Scientist: The target is the ANTAR domain-containing protein from Mycobacteriaceae.
Target sequence, numbered from 1 along the chain: ASAFSDLLSVLQSRGAIEQAKGALMGRVGCDAEQAWNILRRASQQFNVKLRELAVALIEHISGAPAEQPRTPARIAPDQPARTAARLLWSAMAESARPRGRSD
Starting nanobody, numbered the same way: QVQLQESGGGLVQAGGSLRLSCAASGSISSEASMTWYRQAPGKQREWVATMMFNGLKFYASSVEGRFTLSRDNAKNTVYLQMNSLKPEDTAVYYCNLNNGGRHYWGQGTQVTVSS

The predicted pose of the binder on its target:
């Protein structure tokens, strides 16, 4: 059971991380390797576990709890992780067409 | 209100260097961040680099190792040092400031890299 739970936790982490990478790729137009580097470096700088950052990011974007496999180790990001996700997402400026002048 | 002034673009030969500046005036949040984008004729706008309020920096793969972000907090200015420039770097470069959840855009500055 413990070994099974550990395996499921690894698979769950990959799912959230891949979703977070996809979100970043869509937001800024980077490739998947750059999206991974963004998540990893943000995790290091904010001192938040990568899995927690990824889940928090998905929850921030969707406004709902992230889908995760049912396991005893489901991730419920704490306030530091949610704050890091908000700041990271906000900092990645959307790719909307630039305005040509000040209005 | 926040206003942005971009500068530093120009014509340079391949292998050369330019430094772009994005100076912000007004009340700047302690959580502000700045992103550089570029757009070449006929192409979609491309993300170049982002500086977060805490000094964390990210670069697109195409510029990593050649472009460097820096900041002068006294002047509320973020710089993009562009070294080893290539013709492929030719584009209009735009800065975007995220200040307290609001996004401000510069007018863009032309960078032209000749062979």
């Amino acid at each position: 059971a413990s070994a099974f739970s550990d395996l499921l936790s690894v698979l769950q982490s990959r799912g959230a991380i891949e979703q977070a990478k996809g979100a970043l790729m869509g937001r800024v137009g980077c490739d998947a390797e750059q999206a991974w580097n963004i998540l990893r470096r943000a995790s290091q700088q904010f001192n938040v576990k990568l899995r927690e950052l990824a889940v928090a990011l998905i929850e921030h974007i969707s406004g709902a709890p992230a889908e995760q496999p049912r396991t005893p180790a489901r991730i419920a990001p704490d306030q530091p992780a949610r704050t890091a996700a908000r700041l990271l997402w906000s900092a990645m400026a959307e790719s909307a067409r630039p305005r040509g002048r000040s209005d | 209100q926040v206003q942005l002034q971009e500068s530093g673009g120009g014509l340079v030969q391949a292998g050369g260097s330019l430094r772009l500046s994005c100076a912000a005036s007004g009340s700047i949040s302690s959580e502000a961040s700045m992103t550089w984008y570029r757009q070449a004729p006929g192409k979609q706008r491309e993300w170049v680099a982002t500086m977060m309020f805490n000094g964390l920096k990210f670069y697109a793969s195409s510029v990593e190792g050649r472009f460097t972000l820096s900041r002068d907090n006294a002047k509320n200015t973020v710089y993009l040092q562009m070294n080893s420039l290539k013709p492929e770097d030719t584009a209009v470069y735009y800065c975007n400031l995220n200040n307290g959840g609001r996004h401000y855009w510069g007018q863009g500055t032309q960078v032209t890299v000749s062979s």
No laboratory measurement stands behind what follows; the structures and the binding effects alike are computer predictions.

Scientist: The first round makes one substitution in CDR1, T35→F. What does T35 do beforehand?

Colleague: Its side chain hydrogen-bonds to the backbone of the target's A91. The substitution is predicted to be highly damaging, so the starting design remains the parent sequence. F35 gets no reliable placement, which leaves no new contacts to read. Size probably matters: a bulky aromatic ring replaces a small polar side chain.

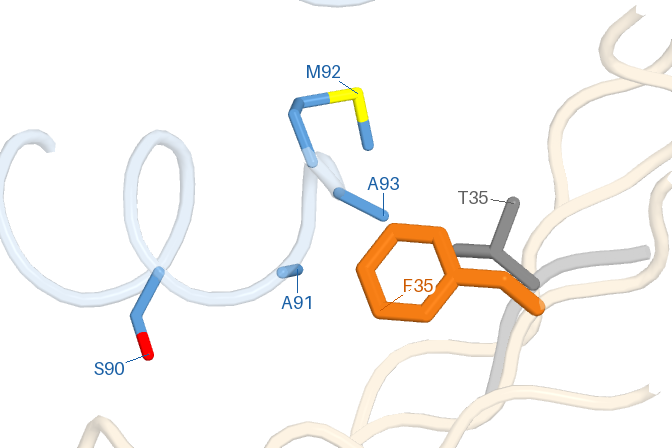
Close-up of T35→F, with the old side chain in gray, the new one in orange and the target's S90, A91, M92 and A93 in blue. The close-ups each come from a single predicted structure, whose polar contacts are dashed; the text counts only contacts that most of the models share.

Scientist: The following round moves to CDR2 with F58→R. What surrounds that residue?

Colleague: F58 sits against the target's I38, L88 and M92, a greasy patch. Predicted affinity falls sharply with arginine there, and the parent sequence is unchanged. Again the model can't settle on a trustworthy pose. The likely trouble is a positive charge placed where the target offers mainly hydrophobic side chains.

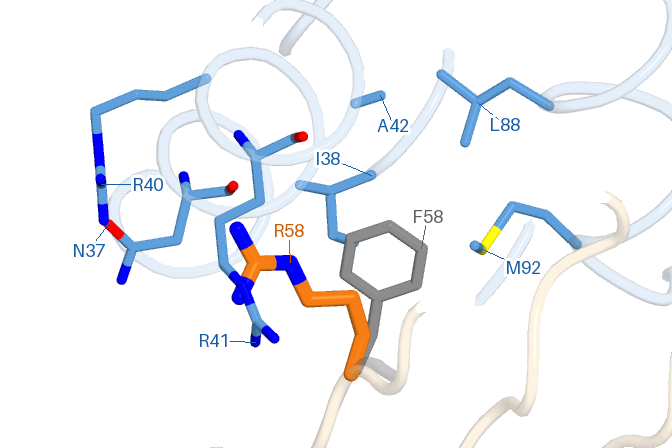
Close-up of F58→R laid onto the earlier design's pose, with the target's N37, I38, R40, R41, A42, L88 and M92.

Scientist: Now CDR3, with H103→N. Does H103 have much to hold?

Colleague: Only the target's A93, which it packs against. The variant is a better predicted binder, so H103→N is carried forward into a new parent sequence. The contacts don't explain the gain: N103 only grazes A93, and the binder's N98 loses its hydrogen bond to the S90 side chain. The most one can infer is that the histidine ring isn't needed here.

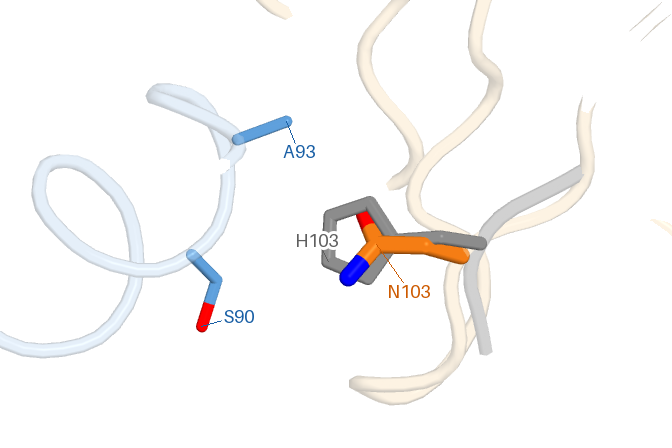
Close-up of H103→N, with the target's S90 and A93.

Scientist: On that parent, L56→V trims a CDR2 side chain. What is L56 touching?

Colleague: It lies along the target's R41, A42 and Q45. Computed binding goes down, and L56 stays in the parent sequence. V56 keeps only Q45. Elsewhere the binder's W47 gains I38, N96 gains A93 and N98 regains its bond to S90, while F53 loses F46 and the backbone of Y59 loses its hydrogen bond to Q34. Valine is shorter, so it probably covers less of this surface.

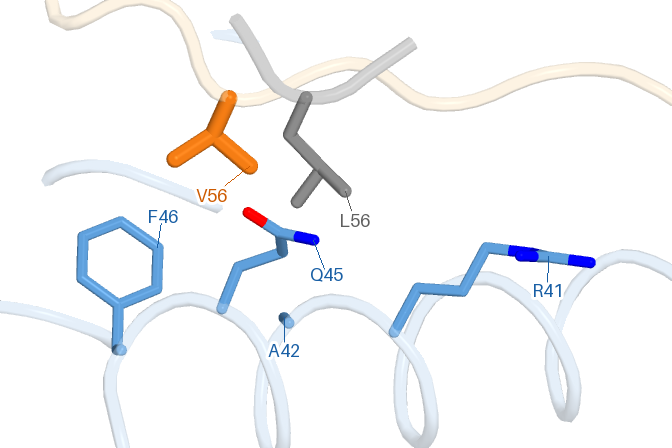
Close-up of L56→V, with the target's R41, A42, Q45 and F46.

Scientist: The next round pairs CDR1 with CDR3: S33→Q/N103→S. What do the two old residues contribute?

Colleague: S33 packs on the target's A91, and N103 just brushes A93. Together the substitutions make a poorer predicted binder, so neither is kept. Q33 actually gains hydrogen bonds, to the backbone of L87 and to S90, and still packs on A91; S103 has no lasting contact. The binder's L56 also loses A42. Perhaps the longer glutamine crowds the site by A91, but this round can't separate the two changes.

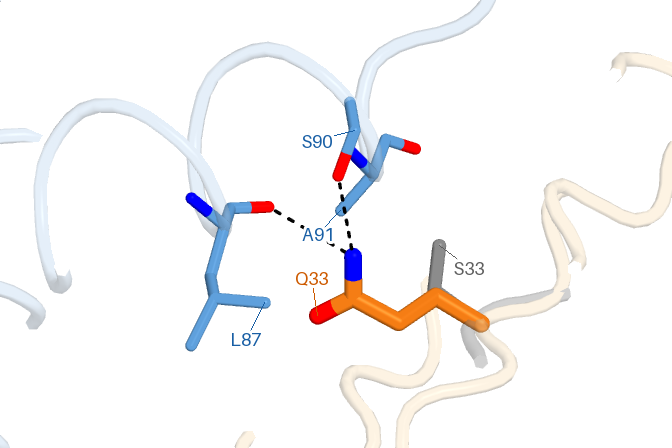
Close-up of S33→Q, with the target's L87, S90 and A91.

Scientist: N103 is then changed alone, N103→F. Does a large ring have something to rest on?

Colleague: N103 has only that faint touch on the target's A93, whereas F103 packs on it properly. Even so, predicted binding is reduced, and the parent sequence keeps N103. The binder's S33 and S61 pick up hydrogen bonds, to the A91 backbone and to Q34. Against that, T35 loses its bond to A91, F53 loses F46 and the backbone of Y59 loses Q34. The bulky ring may be disturbing contacts elsewhere that are worth more than its own.

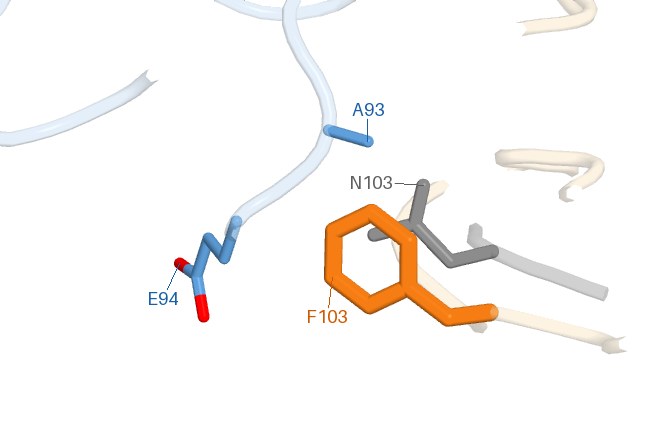
Close-up of N103→F, with the target's A93 and E94.

Scientist: The round after that joins CDR2 and CDR3, N54→L/G101→D. Is either residue engaged?

Colleague: Hardly. N54 skims the target's Q45 and F46, and G101 has no steady contact. The pair is predicted to be severely damaging, and the parent sequence stands. L54 merely grazes F46, and D101 reaches nothing. New bonds appear from the binder's S33 to the A91 backbone, from S61 to the target's D31 and from E64 to R41, the last a salt bridge. Meanwhile T35 loses its A91 bond, T50 loses A91 and F53 loses F46. One possible reason is that leucine leaves a greasy side chain poorly covered, but the blame can't be divided between the two substitutions.

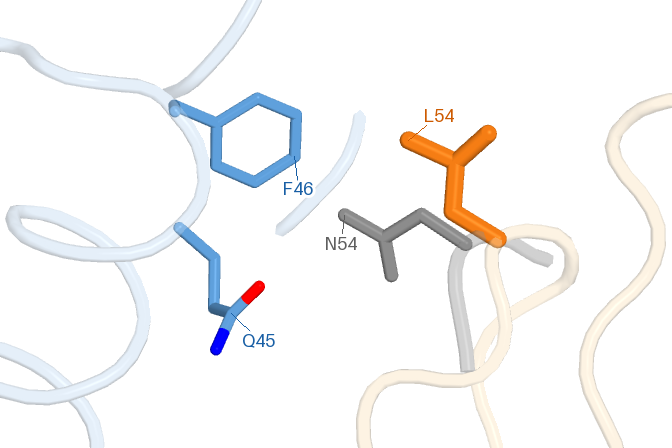
Close-up of N54→L, with the target's Q45 and F46.

Scientist: What about a conservative swap in CDR2, M52→L?

Colleague: M52 reaches four target residues: F46, L87, L88 and A91. Predicted affinity falls, though not drastically, and M52 is retained. L52 holds on to F46 and A91 but loses both leucines; the binder's L56 loses A42, while N96 gains A93. Both side chains are hydrophobic, so the likely difference is reach, with methionine the longer and more flexible.

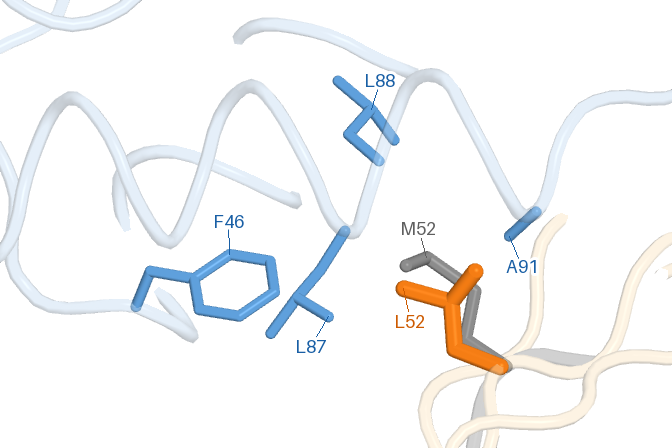
Close-up of M52→L, with the target's F46, L87, L88 and A91.

Scientist: Two neighbours then trade identities, F58→Y/Y59→F. What is at stake?

Colleague: In this parent sequence F58 packs on the target's I38, R41, L88 and M92, and the backbone of Y59 hydrogen-bonds to Q34. Computed binding goes down, so the swap isn't adopted. The side chain of Y58 gains a bond to the backbone of I38 and keeps I38, R41 and M92, but loses L88. F59 preserves the backbone bond to Q34. Possibly the added hydroxyl suits this mostly hydrophobic pocket less well, although the two substitutions aren't tested apart.

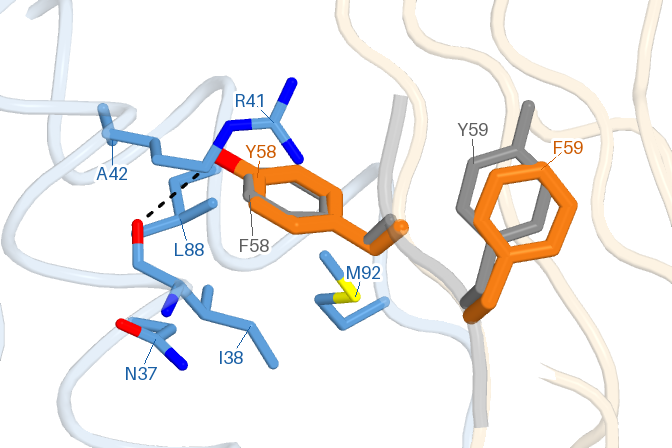
Close-up of F58→Y/Y59→F, with the target's N37, I38, R41, A42, L88 and M92.

Scientist: CDR2 again, with M52→F/N54→G. What do they start from?

Colleague: M52 has its four hydrophobic partners, F46, L87, L88 and A91, and N54 lightly touches Q45 and F46. The combination is a far poorer predicted binder, and the parent sequence holds. F52 keeps all but L88, while G54 touches nothing. The binder's L56 gains F46 and E64 gains a salt bridge with R41, yet T50 loses M92 and F53 loses both F46 and L87. A stiff aromatic ring may fit less easily than flexible methionine, but the glycine could be responsible too.

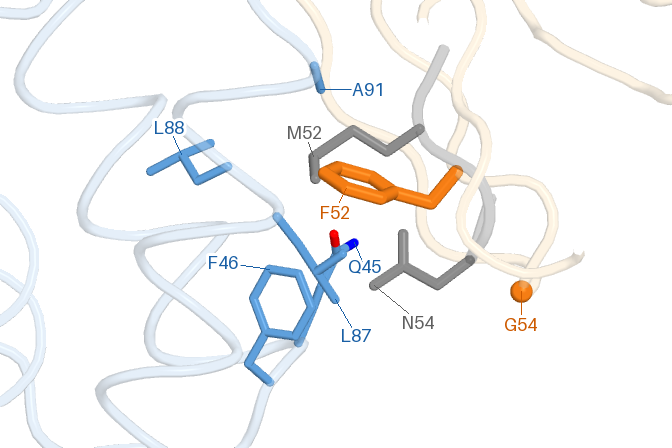
Close-up of M52→F/N54→G, with the target's Q45, F46, L87, L88 and A91.

Scientist: N54→L returns with a different partner, as N54→L/G100→N. Does G100 touch the target?

Colleague: No, and N54 has only its light contact with Q45 and F46. Predicted binding is reduced, so both old residues stay. Neither L54 nor N100 holds a steady contact. The binder's W47 gains Q34, but L56 lets go of R41 and A42. As before, an exposed greasy leucine is a plausible cause, not a proven one, since G100 changes as well.

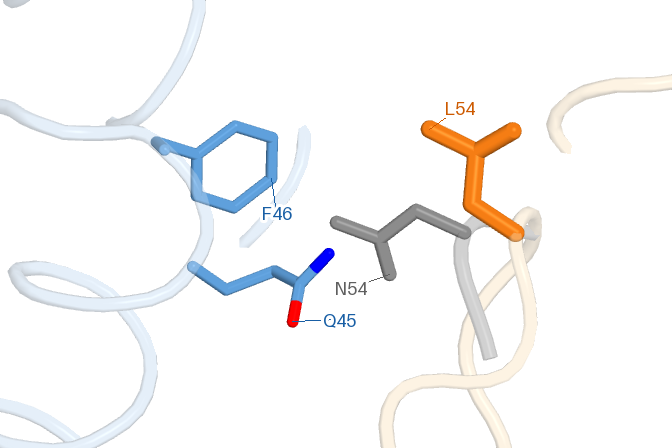
Close-up of N54→L, with the target's Q45 and F46.

Scientist: This round combines S33→G/L56→H, one substitution in CDR1 and one in CDR2. What would be given up?

Colleague: S33 packs on the target's A91, and L56 packs on R41, A42 and Q45. The pair is predicted to be advantageous, so both changes enter the new parent sequence. G33 scarcely meets A91, while H56 hydrogen-bonds to Q45 and packs on Q45 and F46. The whole pose shifts as well: the binder's Y37 trades its bond to the A93 backbone for one to the V28 backbone, T35 loses its A91 bond but packs on A93, and T50 loses A91. Histidine's mix of polar and aromatic character plausibly suits Q45 beside F46. How much the glycine contributes is unknown.

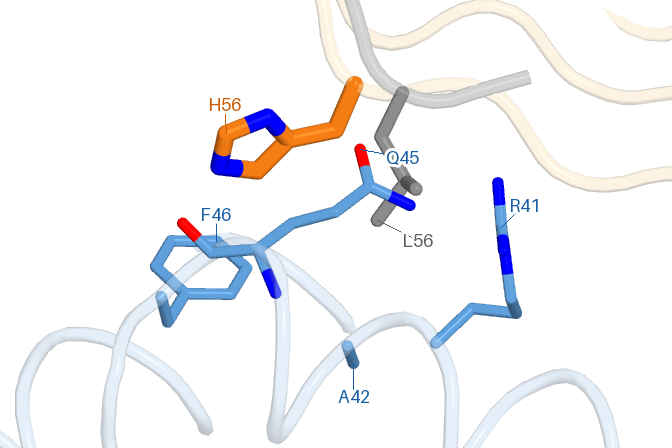
Close-up of L56→H, with the target's R41, A42, Q45 and F46.

Scientist: With the pose shifted, F58→R is tried once more. Has F58's setting changed?

Colleague: It now packs on the target's I38, R41, A42, L88 and M92. The substitution is again predicted to be highly damaging, and the parent sequence keeps F58. No dependable pose emerges for R58. The earlier inference still fits: a positive charge is ill suited to a largely hydrophobic pocket, and the target's R41 would add repulsion.

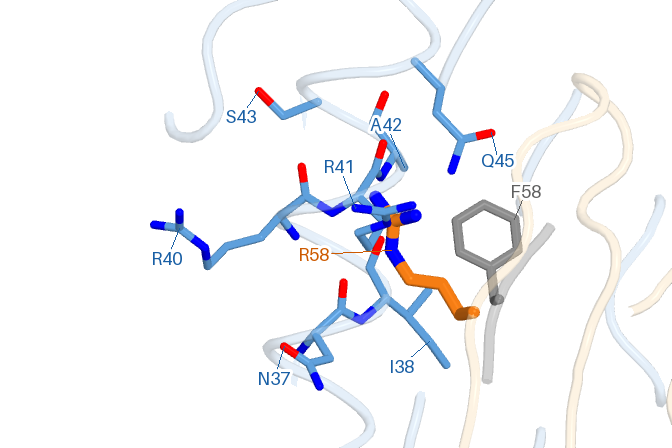
Close-up of F58→R laid onto the earlier design's pose, with the target's N37, I38, R40, R41, A42, S43 and Q45.

Scientist: Next is G33→N/N54→S, spanning CDR1 and CDR2. What do those residues do in the current parent?

Colleague: Very little directly: G33 grazes the target's A91 and N54 grazes F46. Yet predicted affinity drops steeply, and neither substitution is kept. N33 packs on A91 and the binder's F53 gains L87, but S54 has no steady contact. E31 loses both its salt bridge with R86 and its packing on L87, and Y37 loses its bond to the V28 backbone. A larger side chain at 33 may push neighbouring E31 out of place, though S54 can't be excluded.

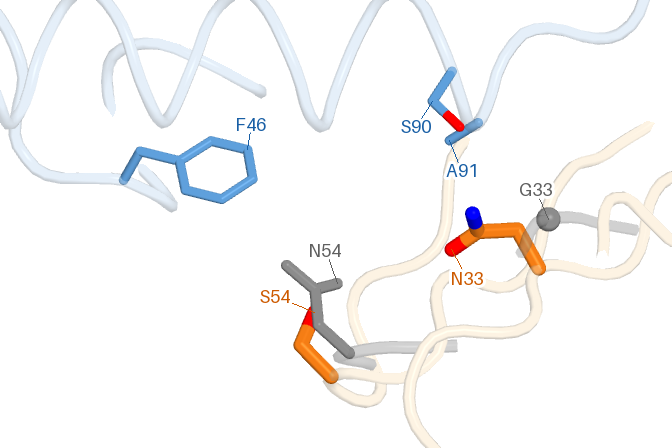
Close-up of G33→N/N54→S, with the target's F46, S90 and A91.

Scientist: E31 itself is then replaced, E31→W. What does that remove?

Colleague: It removes a salt bridge with the target's R86, along with packing on L87. Computed binding goes down by a wide margin, so E31 remains in the parent sequence. The model finds no convincing position for W31. Losing the negative charge that pairs with R86 is the simplest explanation, and tryptophan's bulk may add to it.

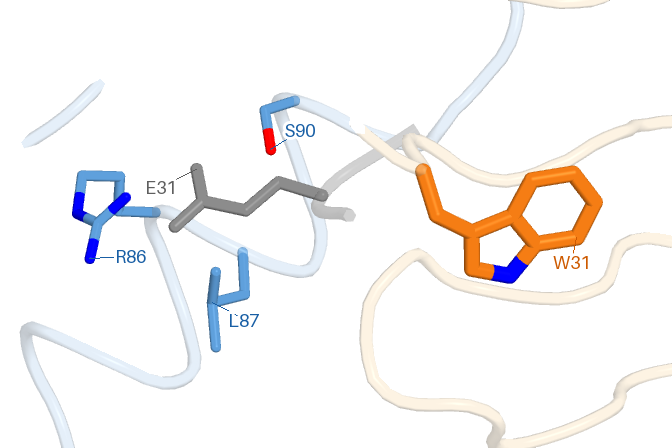
Close-up of E31→W laid onto the earlier design's pose, with the target's R86, L87 and S90.

Scientist: N103→S now comes alone. Is N103 still a bystander?

Colleague: Not in this pose: its side chain hydrogen-bonds to the backbone of the target's E94 and packs on E94. Still, predicted binding is essentially unchanged, and with no gain the parent sequence keeps N103. S103 makes no lasting contact, and the binder's N98 swaps M92 for A91. The asparagine's contacts with E94 therefore seem to be worth little on their own.

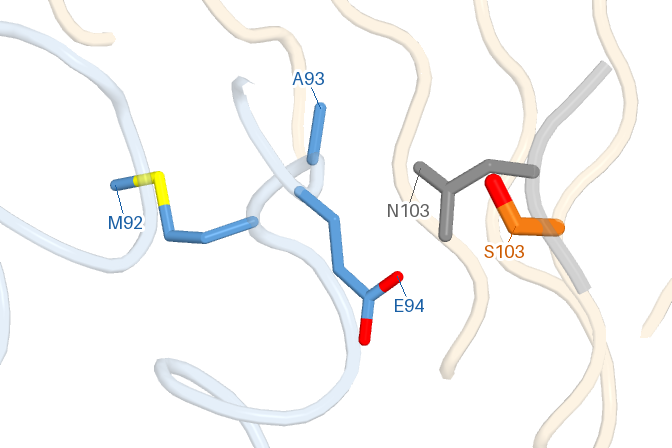
Close-up of N103→S, with the target's M92, A93 and E94.

Scientist: Position 33 comes up again with G33→M. Could a hydrophobic side chain use A91?

Colleague: G33 only just touches the target's A91, so there might seem to be room. The prediction says otherwise: methionine is strongly damaging, and glycine stays. M33 has no trustworthy placement. Size is the likely obstacle, as the space beside A91 appears too tight for a long side chain.

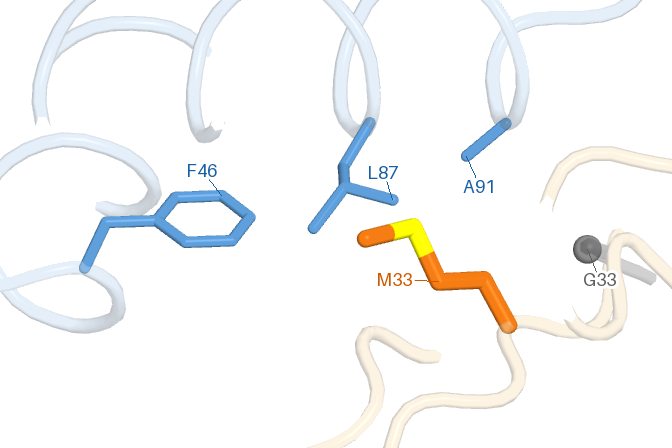
Close-up of G33→M, with the target's F46, L87 and A91.

Scientist: CDR3 then receives a charge, N98→R. What does N98 hold?

Colleague: Its side chain hydrogen-bonds to the backbone of the target's S90 and M92, and it packs on M92. Predicted binding is improved, and R98 joins the new parent sequence. The arginine packs on A91 and M92 and forms a salt bridge with E94, which also gains a hydrogen bond from the binder's N103. The opposite charge of E94 is the likely benefit, apparently outweighing the nearness of the target's positive R27.

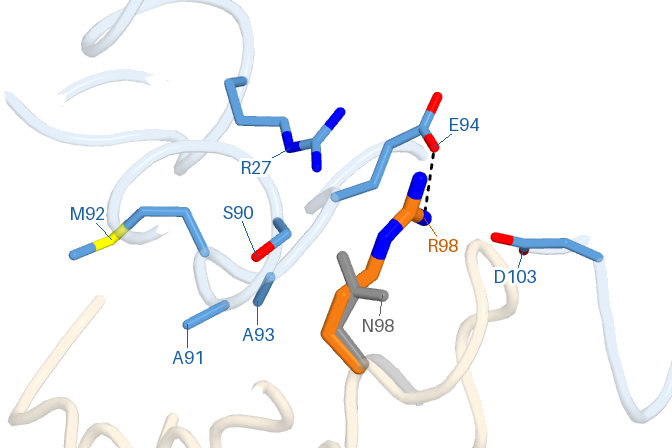
Close-up of N98→R, with the target's R27, S90, A91, M92, A93, E94 and D103.

Scientist: And G100→N, this time without a partner?

Colleague: G100 has no steady contact with the target, and neither does N100. The substitution is predicted to be tolerated, with binding about level, so the parent sequence is retained. The one new contact is a hydrogen bond from the backbone of the binder's E31 to S90. A residue that doesn't meet the target would be expected to matter little.

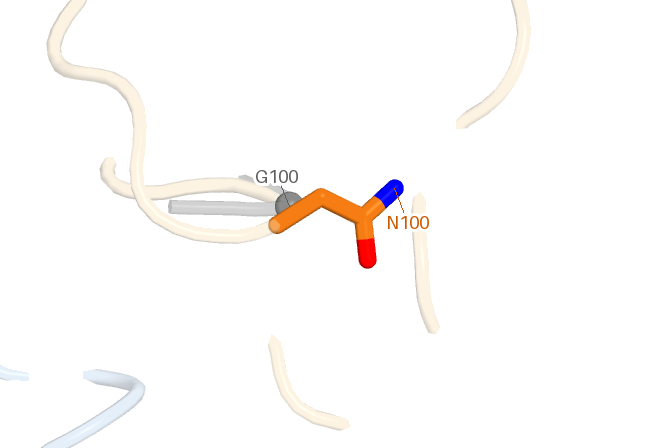
Close-up of G100→N, with no target residue close enough to be drawn.

Scientist: Which design stands as the overall best?

Colleague: The one carrying H103→N, S33→G/L56→H and N98→R, predicted to bind far better than the starting design.
Best design: QVQLQESGGGLVQAGGSLRLSCAASGSISSEAGMTWYRQAPGKQREWVATMMFNGHKFYASSVEGRFTLSRDNAKNTVYLQMNSLKPEDTAVYYCNLRNGGRNYWGQGTQVTVSS

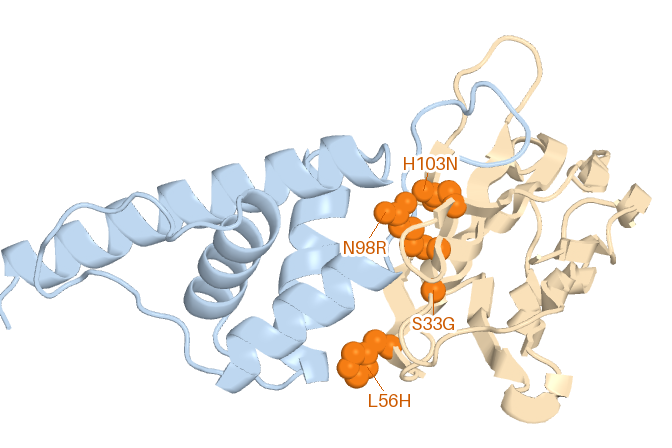
The whole final complex, with the target in pale blue, the binder in pale orange and the side chains that differ from the start as orange spheres.

Scientist: So what does this target want from a binder?

Colleague: The predictions favor a hydrophobic core in CDR2. F58 fills the pocket lined by I38, R41, A42, L88 and M92, and should stay aromatic and uncharged: arginine fails there twice, and tyrosine does worse in a paired change. M52 covers F46, L87, L88 and A91, where leucine alone is poorer and phenylalanine is poorer in company.

Around that core, charges should match. A negative residue at 31 suits the target's R86, and a positive one at 98 suits E94. Position 56 favors a side chain that can both bond to Q45 and pack on F46; histidine does so, though it arrived with S33→G, while valine is too short.

Near A91, small is safer. Glycine at 33 belongs to an improved pair, methionine there is strongly damaging, and glutamine and asparagine both sit in losing pairs. T35 should also stay small, since phenylalanine is badly predicted.

Position 103 is more forgiving: asparagine and serine come out level in the later pose, but phenylalanine is poorer. N54 is best left alone for now, as every round that changes it loses, though never with that change in isolation. And contacts shouldn't simply be tallied: F103 and Q33 both gain some in designs predicted to be worse.